Side-chain swaps in a nanobody designed against toxin ParE1/3/4

The starting design was a 120-residue nanobody, modelled with its CDR3 loop lying along the first strand of the target and reaching onto the neighbouring helices. That target was toxin ParE1/3/4 from Gammaproteobacteria. All structures and binding effects described here were predicted by computation, and none was measured.

Target sequence: MEYFVKIMPSAQENLEDIIYYIALDSPDRAASFAKDLVASISNTLSTLPEGGAKHKGNIRKISYRGYTAFYRVKKYEKLVEILHFVNLSKPLVNRGIDFERID

Starting nanobody: QLQLVESGGGLVQAGGSMRLSCAASGTSSPKYMGWHRQAPGKQRELVARILGTTTDYDDSVKGRFTISRDNTKNTVYLQMNSLKVEDTAVYYCAASRIPIVGNLFALMYWGQGTQVTVSS

Computed backbone of the complex, before any changes:
């Protein structure tokens, strides 16, 4: 039973920041990277919603190519909600992200 | 790319039934398909969606509408029963190559729409 995946507004803002940051170095690849990141994580979580490592409470995390998605599973709705995308090894990309605020 | 063609709309009496079809063509098969609708003066809203065997319906159509899919034809269907005047709208087919819902990065593909008019 596959799950739908929703990119929550906070995660969408994170993705926009990631795209902007990558575009400073490689404008042609920023959008394709973001699409690959979203596709890989969503395809995995759709079939394996509880496959990511536990983080805190009901929040799980999963990584792809240096970026980590924080997410929660809504089993009744067959829905995965992605709350944040971060690169924990690059603090400038993560500036302003509130890891304690989980919607 | 991915092209979506809706068919099956038209005029129907309240209490009647209608079946919409949407055929997907292009270089790859969509993973997710669905139906949205837009009534005059309203925003486009989800009606039904299907991903594998998982379906999801707007509350206003549960029990009356059924979404189904023929993967061999890359075609999604919307069976609409017990139609009401408030179901009058342009119905749009939607598809994505990934299981994402919503319009992030224009990952959703849309058909041209088909008019459904329910008369009392």
């Amino acid at each position: 039973m596959e799950y739908f995946v929703k990119i929550m507004p906070s995660a969408q803002e994170n993705l926009e920041d990631i795209i902007y940051y990558i575009a400073l170095d490689s404008p042609d690849r920023a959008a394709s990277f973001a699409k690959d990141l979203v596709a890989s994580i969503s395809n995995t979580l759709s079939t394996l919603p509880e496959g990511g490592a536990k983080h805190k409470g009901n929040i799980r995390k999963i990584s792809y190519r240096g970026y980590t998605a924080f997410y929660r599973v809504k089993k009744y709705e067959k829905l995965v909600e992605i709350l944040h995308f971060v690169n924990l090894s690059k603090p400038l990309v993560n500036r302003g992200i509130d890891f304690e605020r989980i919607d | 790319q991915l092209q979506l063609v809706e068919s099956g709309g038209g005029l129907v009496q309240a209490g009647g039934s209608m079946r919409l079809s949407c055929a997907a063509s292009g270089t790859s098969s969509p993973k997710y398909m669905g139906w949205h609708r837009q009534a005059p003066g309203k925003q486009r809203e989800l009606v039904a969606r299907i991903l594998g065997t998982t379906t999801d319906y707007d509350d206003s159509v549960k029990g009356r509408f059924t979404i189904s899919r023929d993967n061999t034809k890359n075609t999604v269907y919307l069976q609409m029963n017990s139609l009401k005047v408030e179901d009058t709208a342009v119905y749009y087919c939607a598809a994505s190559r990934i299981p994402i819902v919503g319009n992030l990065f224009a990952l959703m593909y849309w058909g041209q729409g088909t008019q459904v008019t329910v008369s009392s």

Residues are numbered sequentially along each chain, without an antibody numbering scheme. In CDR3, P99 and V101 formed backbone hydrogen bonds with target V5, while I100, L104 and F105 met hydrophobic side chains on the helices. Binder Y32 in CDR1 and R49, L51, T54 and D56 in CDR2 gathered around target F4. Each candidate carried one swap and was compared with the parent sequence, meaning the best design up to that point.

Swapping I to L at position 100 in CDR3 gave a far poorer predicted binder. The isoleucine had bridged target V5 and I7 on the strand and V38 and S42 on a helix, whereas the leucine candidate could not be placed reliably. The two side chains are equal in size, so the branch close to isoleucine's backbone may matter for the fit.

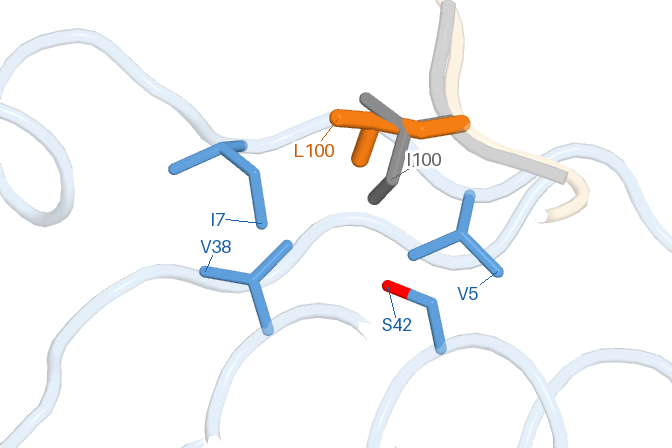
I to L at position 100, with the old side chain gray, the new one orange, and target V5, I7, V38 and S42 blue. Throughout, dashed lines are the polar contacts of just the one model drawn; some don't hold up in repeat predictions, and the text doesn't count them.

With D to Y at position 56 in CDR2, the candidate ranked far worse. The short aspartate had rested against target F4, and with tyrosine the binding mode became uncertain. An aromatic ring can be a good partner for phenylalanine, but there may have been no room for one here.

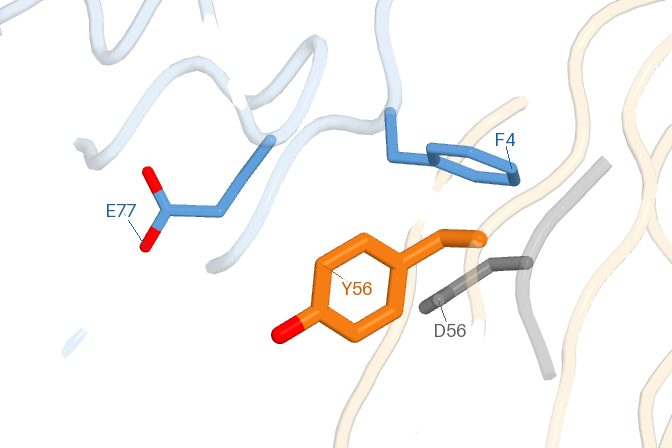
D to Y at position 56, with target F4 and E77.

P to L at position 99 in CDR3 was predicted to be highly deleterious. Besides its backbone bond to target V5, the proline had lain against target S42, N43 and S46. No dependable complex emerged with leucine. Proline's ring restricts the backbone, which probably helped shape the loop for pairing with the strand.

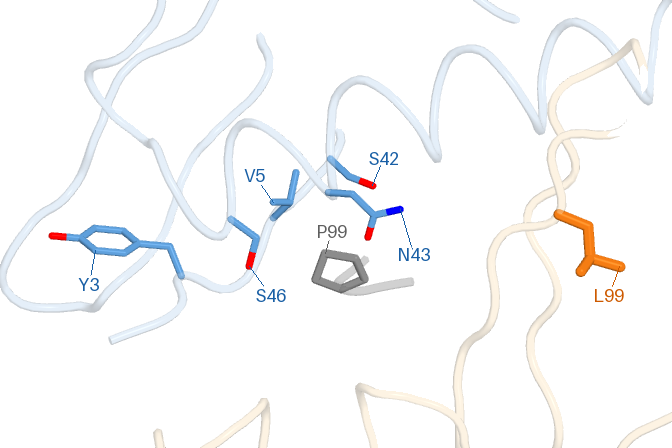
P to L at position 99, laid onto the parent's pose, with target V5, S42, N43 and S46.

The swap of Y to W at position 32 in CDR1 greatly improved the modelled interface, and this candidate became the parent sequence. Both rings leaned on target F4, and the broader, less polar tryptophan may have covered it better. Elsewhere, binder T54, D56 and F105 lost touch with target M1, F4 and L15, respectively, so the contacts alone did not explain so large a gain.

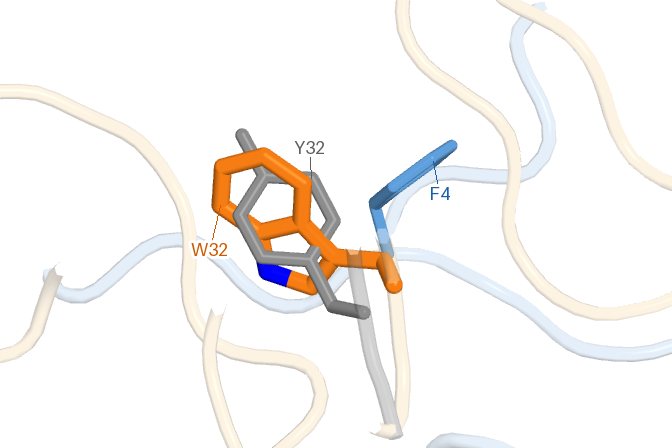
Y to W at position 32, with target F4.

On the parent carrying W32, P to L at position 99 ranked far worse. Proline's hold on target V5 and the adjacent helix gave way to an uncertain placement. Tryptophan in CDR1 evidently did not compensate for this change in CDR3.

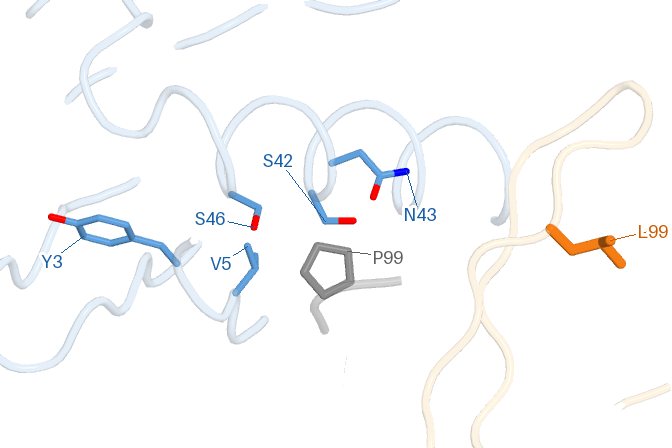
P to L at position 99, overlaid on the parent's pose near target Y3, V5, S42, N43 and S46.

Changing G to A at position 102 in CDR3 produced a poorer predicted binder, and glycine stayed. It had only grazed target K6, whereas alanine met target I7, and binder F105 gained contact with target L15 and I19. Added contact was thus no guarantee of a better rank. Perhaps a methyl group offered too little in return for crowding the strand or limiting the loop's freedom.

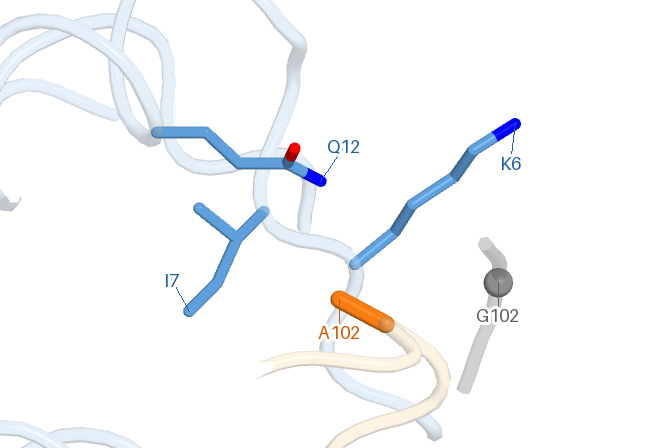
G to A at position 102, with target K6, I7 and Q12.

I to S at position 100 was predicted to be very harmful. Small, polar serine is ill suited to the largely hydrophobic space that isoleucine had filled among target V5, I7, V38 and S42, and the candidate found no convincing fit. Together with the leucine result, this suggested a need for both nonpolar bulk and a particular shape.

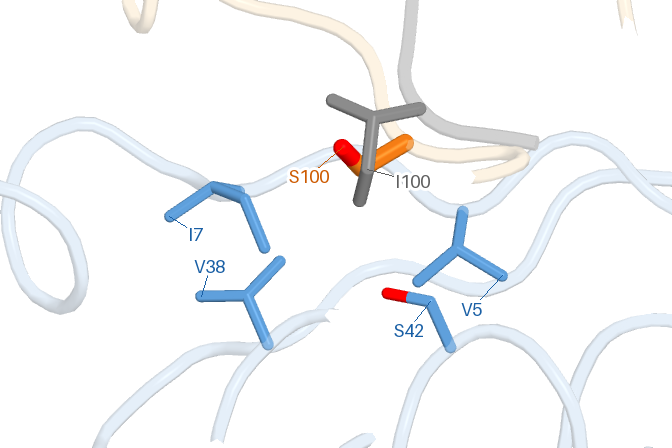
I to S at position 100, with target V5, I7, V38 and S42.

After a swap of I to Q at position 50 in CDR2, the modelled interface deteriorated sharply. Isoleucine had made only marginal contact with target F4, yet glutamine left the whole arrangement in doubt. Direct contact did not account for this, though the isoleucine may have supported CDR2 from within the nanobody.

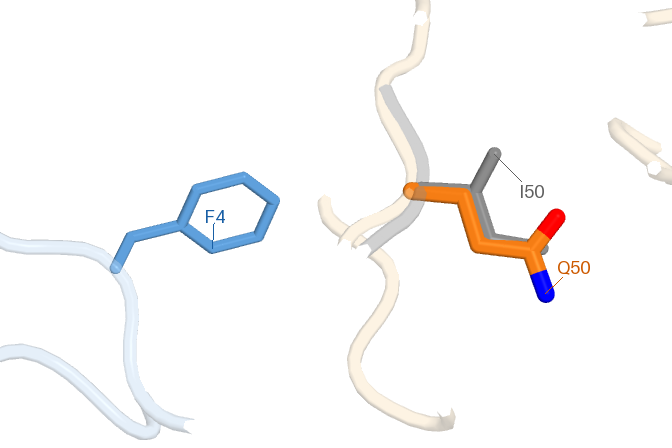
I to Q at position 50, laid onto the parent's pose beside target F4.

The candidate with P to F at position 99 was a much poorer predicted binder. It had no trustworthy placement, possibly because phenylalanine both loosened the backbone paired with target V5 and demanded more room beside target S42, N43 and S46.

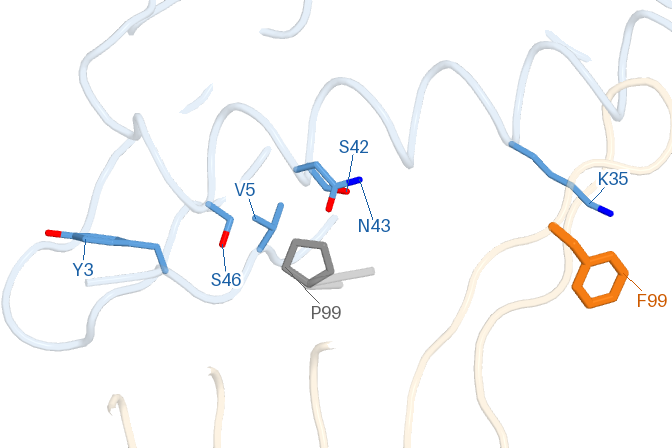
P to F at position 99, superimposed on the parent's pose, with target V5, K35, S42, N43 and S46.

P to I at position 99 ranked far worse than the parent sequence. Where proline had joined the target's strand and helix, isoleucine yielded no reliable complex. Its branching also restricts the backbone, but it favors different angles and apparently could not stand in for the ring.

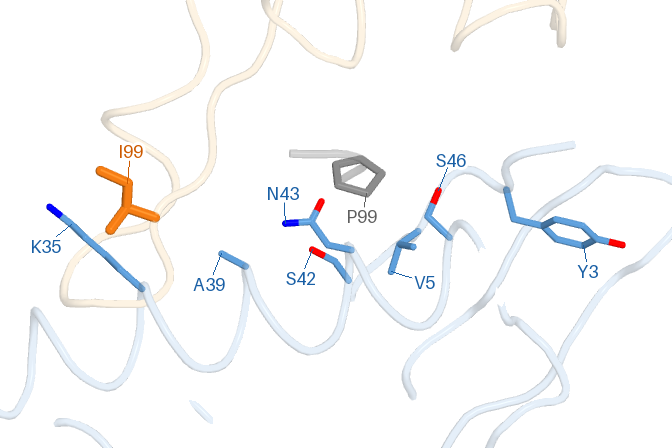
P to I at position 99, laid onto the parent's pose, with target V5, A39, S42, N43 and S46.

Changing G to S at position 102 was predicted to be beneficial, and the swap joined W32 in the parent sequence. In place of glycine's faint touch on target K6, serine sat against target I7 and hydrogen-bonded to its backbone. Binder F105 also gained contact with target L15, I19 and A34. Alanine had made similar contacts and ranked worse, so the hydrogen bond was the likeliest difference. An exposed strand edge offers backbone groups that a small hydroxyl can satisfy.

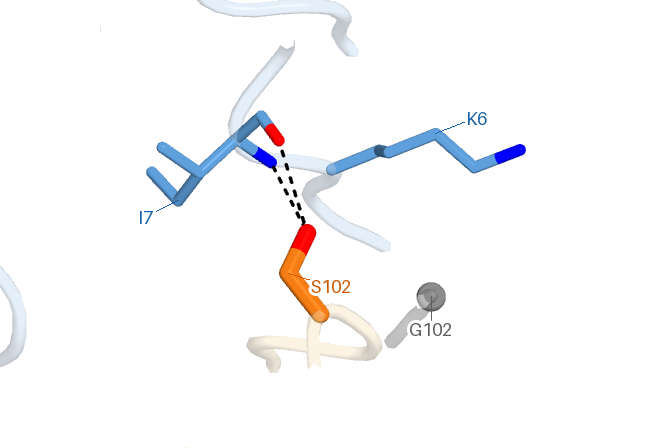
G to S at position 102, with target K6 and I7.

With L to F at position 51 in CDR2, the modelled interface deteriorated severely. Leucine had fitted along target E2, Y3 and F4, but the phenylalanine candidate could not be positioned with any certainty. A rigid, flat ring may have been too large for that stretch of the target.

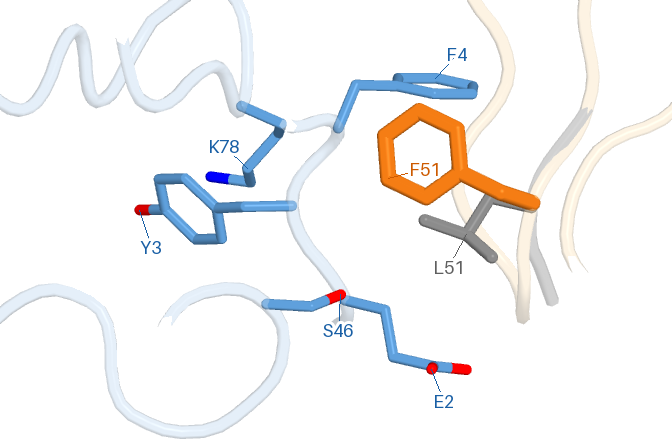
L to F at position 51, overlaid on the parent's pose, with target E2, Y3, F4, S46 and K78.

S to I at position 102 made a far poorer predicted binder. Isoleucine still touched target I7, but the hydrogen bond was gone, and binder L104 lost its own contact with I7. As with alanine, a purely nonpolar side chain seemed a poor match here, and the extra bulk may have displaced the neighbouring part of the loop.

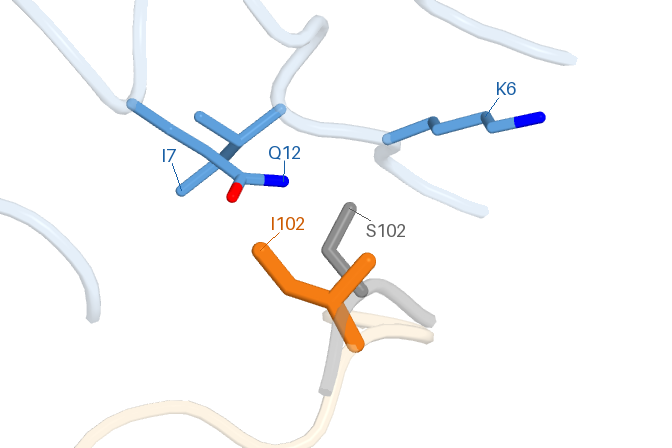
S to I at position 102, with target K6, I7 and Q12.

The candidate with I to N at position 98 in CDR3 ranked better and became the parent sequence, retaining W32 and S102. Isoleucine had rested on target A39, while asparagine only brushed target N43. Binder P99 gained nonbonded contact with target V5, and binder L107 with target K35, as binder I100 drew away from target V5 and I7. This exchange gave no clear explanation, although a polar residue may have suited a partly exposed spot and let the loop resettle.

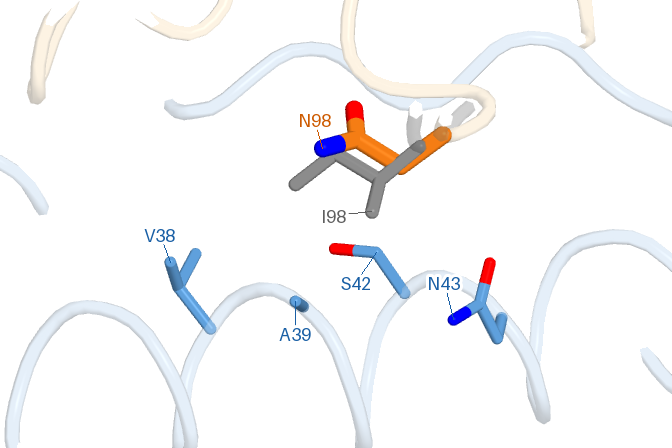
I to N at position 98, with target V38, A39, S42 and N43.

P to V at position 99 was predicted to be strongly deleterious. The nanobody shifted on the target, and valine lay just within reach of target E16, without proline's backbone bond to V5 or its contacts with S42, N43 and S46. Binder L51 and D56 also parted from target Y3 and F4, respectively. Binder R49 moved away from the similarly charged target K6, but any relief was evidently too small to compensate.

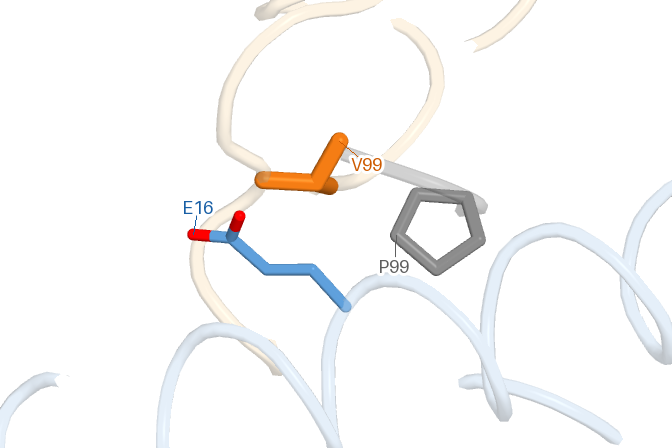
P to V at position 99, with the old binder laid onto the new pose and target E16 drawn.

On the parent carrying N98, P to L at position 99 ranked far worse. Proline's seat against target V5, S42, N43 and S46 was replaced by no credible arrangement. Leucine had now fared this way in three backgrounds, which pointed to a need for proline itself.

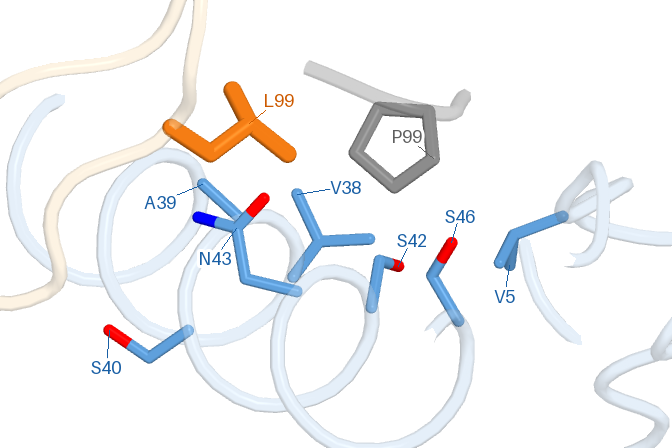
P to L at position 99, superimposed on the parent's pose, with target V5, V38, S42, N43 and S46.

L to F at position 51, made on the same parent, was predicted to be very harmful. Leucine had still lain along target E2, Y3 and F4, and phenylalanine again left the binding mode unresolved. The change in CDR3 had apparently made this part of CDR2 no more tolerant of a ring.

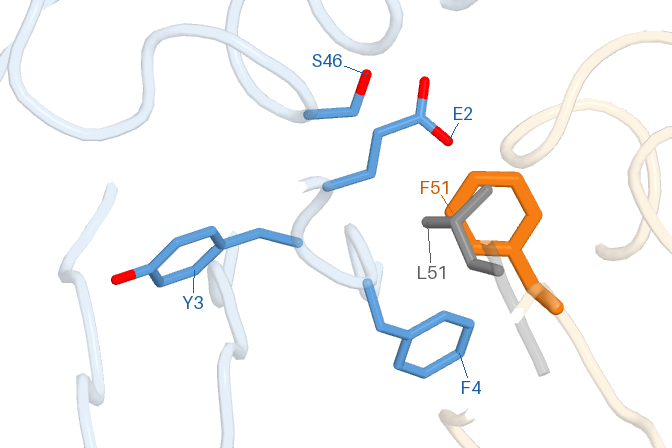
L to F at position 51, with target E2, Y3, F4 and S46.

The best design overall combined Y to W at position 32, I to N at position 98 and G to S at position 102. It ranked far better than the start, and its interface was predicted with confidence.

Final nanobody: QLQLVESGGGLVQAGGSMRLSCAASGTSSPKWMGWHRQAPGKQRELVARILGTTTDYDDSVKGRFTISRDNTKNTVYLQMNSLKVEDTAVYYCAASRNPIVSNLFALMYWGQGTQVTVSS

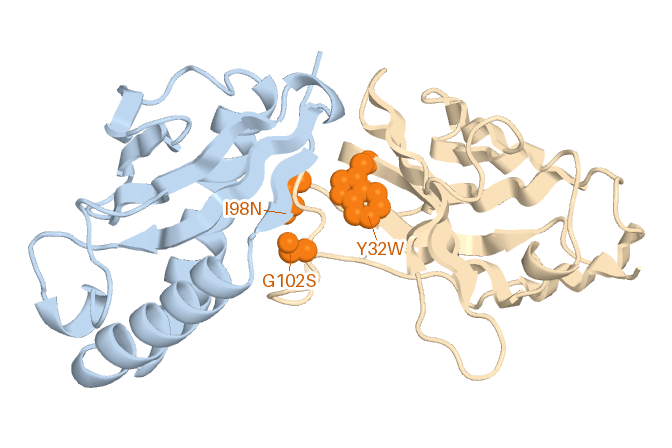
The whole final complex, with the target pale blue, the binder pale orange and the side chains that differ from the start as orange spheres.

The predictions favor a binder that surrounds target F4 and pairs with the strand running through V5 and I7. Around F4, they prefer a broad tryptophan at binder position 32, with L51 and the short D56 beside it and a hydrophobic I50 nearby. Along the strand, they favor proline at binder position 99, backbone hydrogen bonds from P99 and V101, and a small hydrogen-bonding serine at 102. The target's helices are covered by the binder's nonpolar I100, F105 and L107, of which only I100 was varied, while position 98 does better as asparagine than as isoleucine.

The swaps to avoid, by the same predictions, are aromatic rings at binder positions 51 and 56, glutamine at 50, leucine or serine at 100, nonpolar side chains at 102, and hydrophobic replacements for the proline at 99.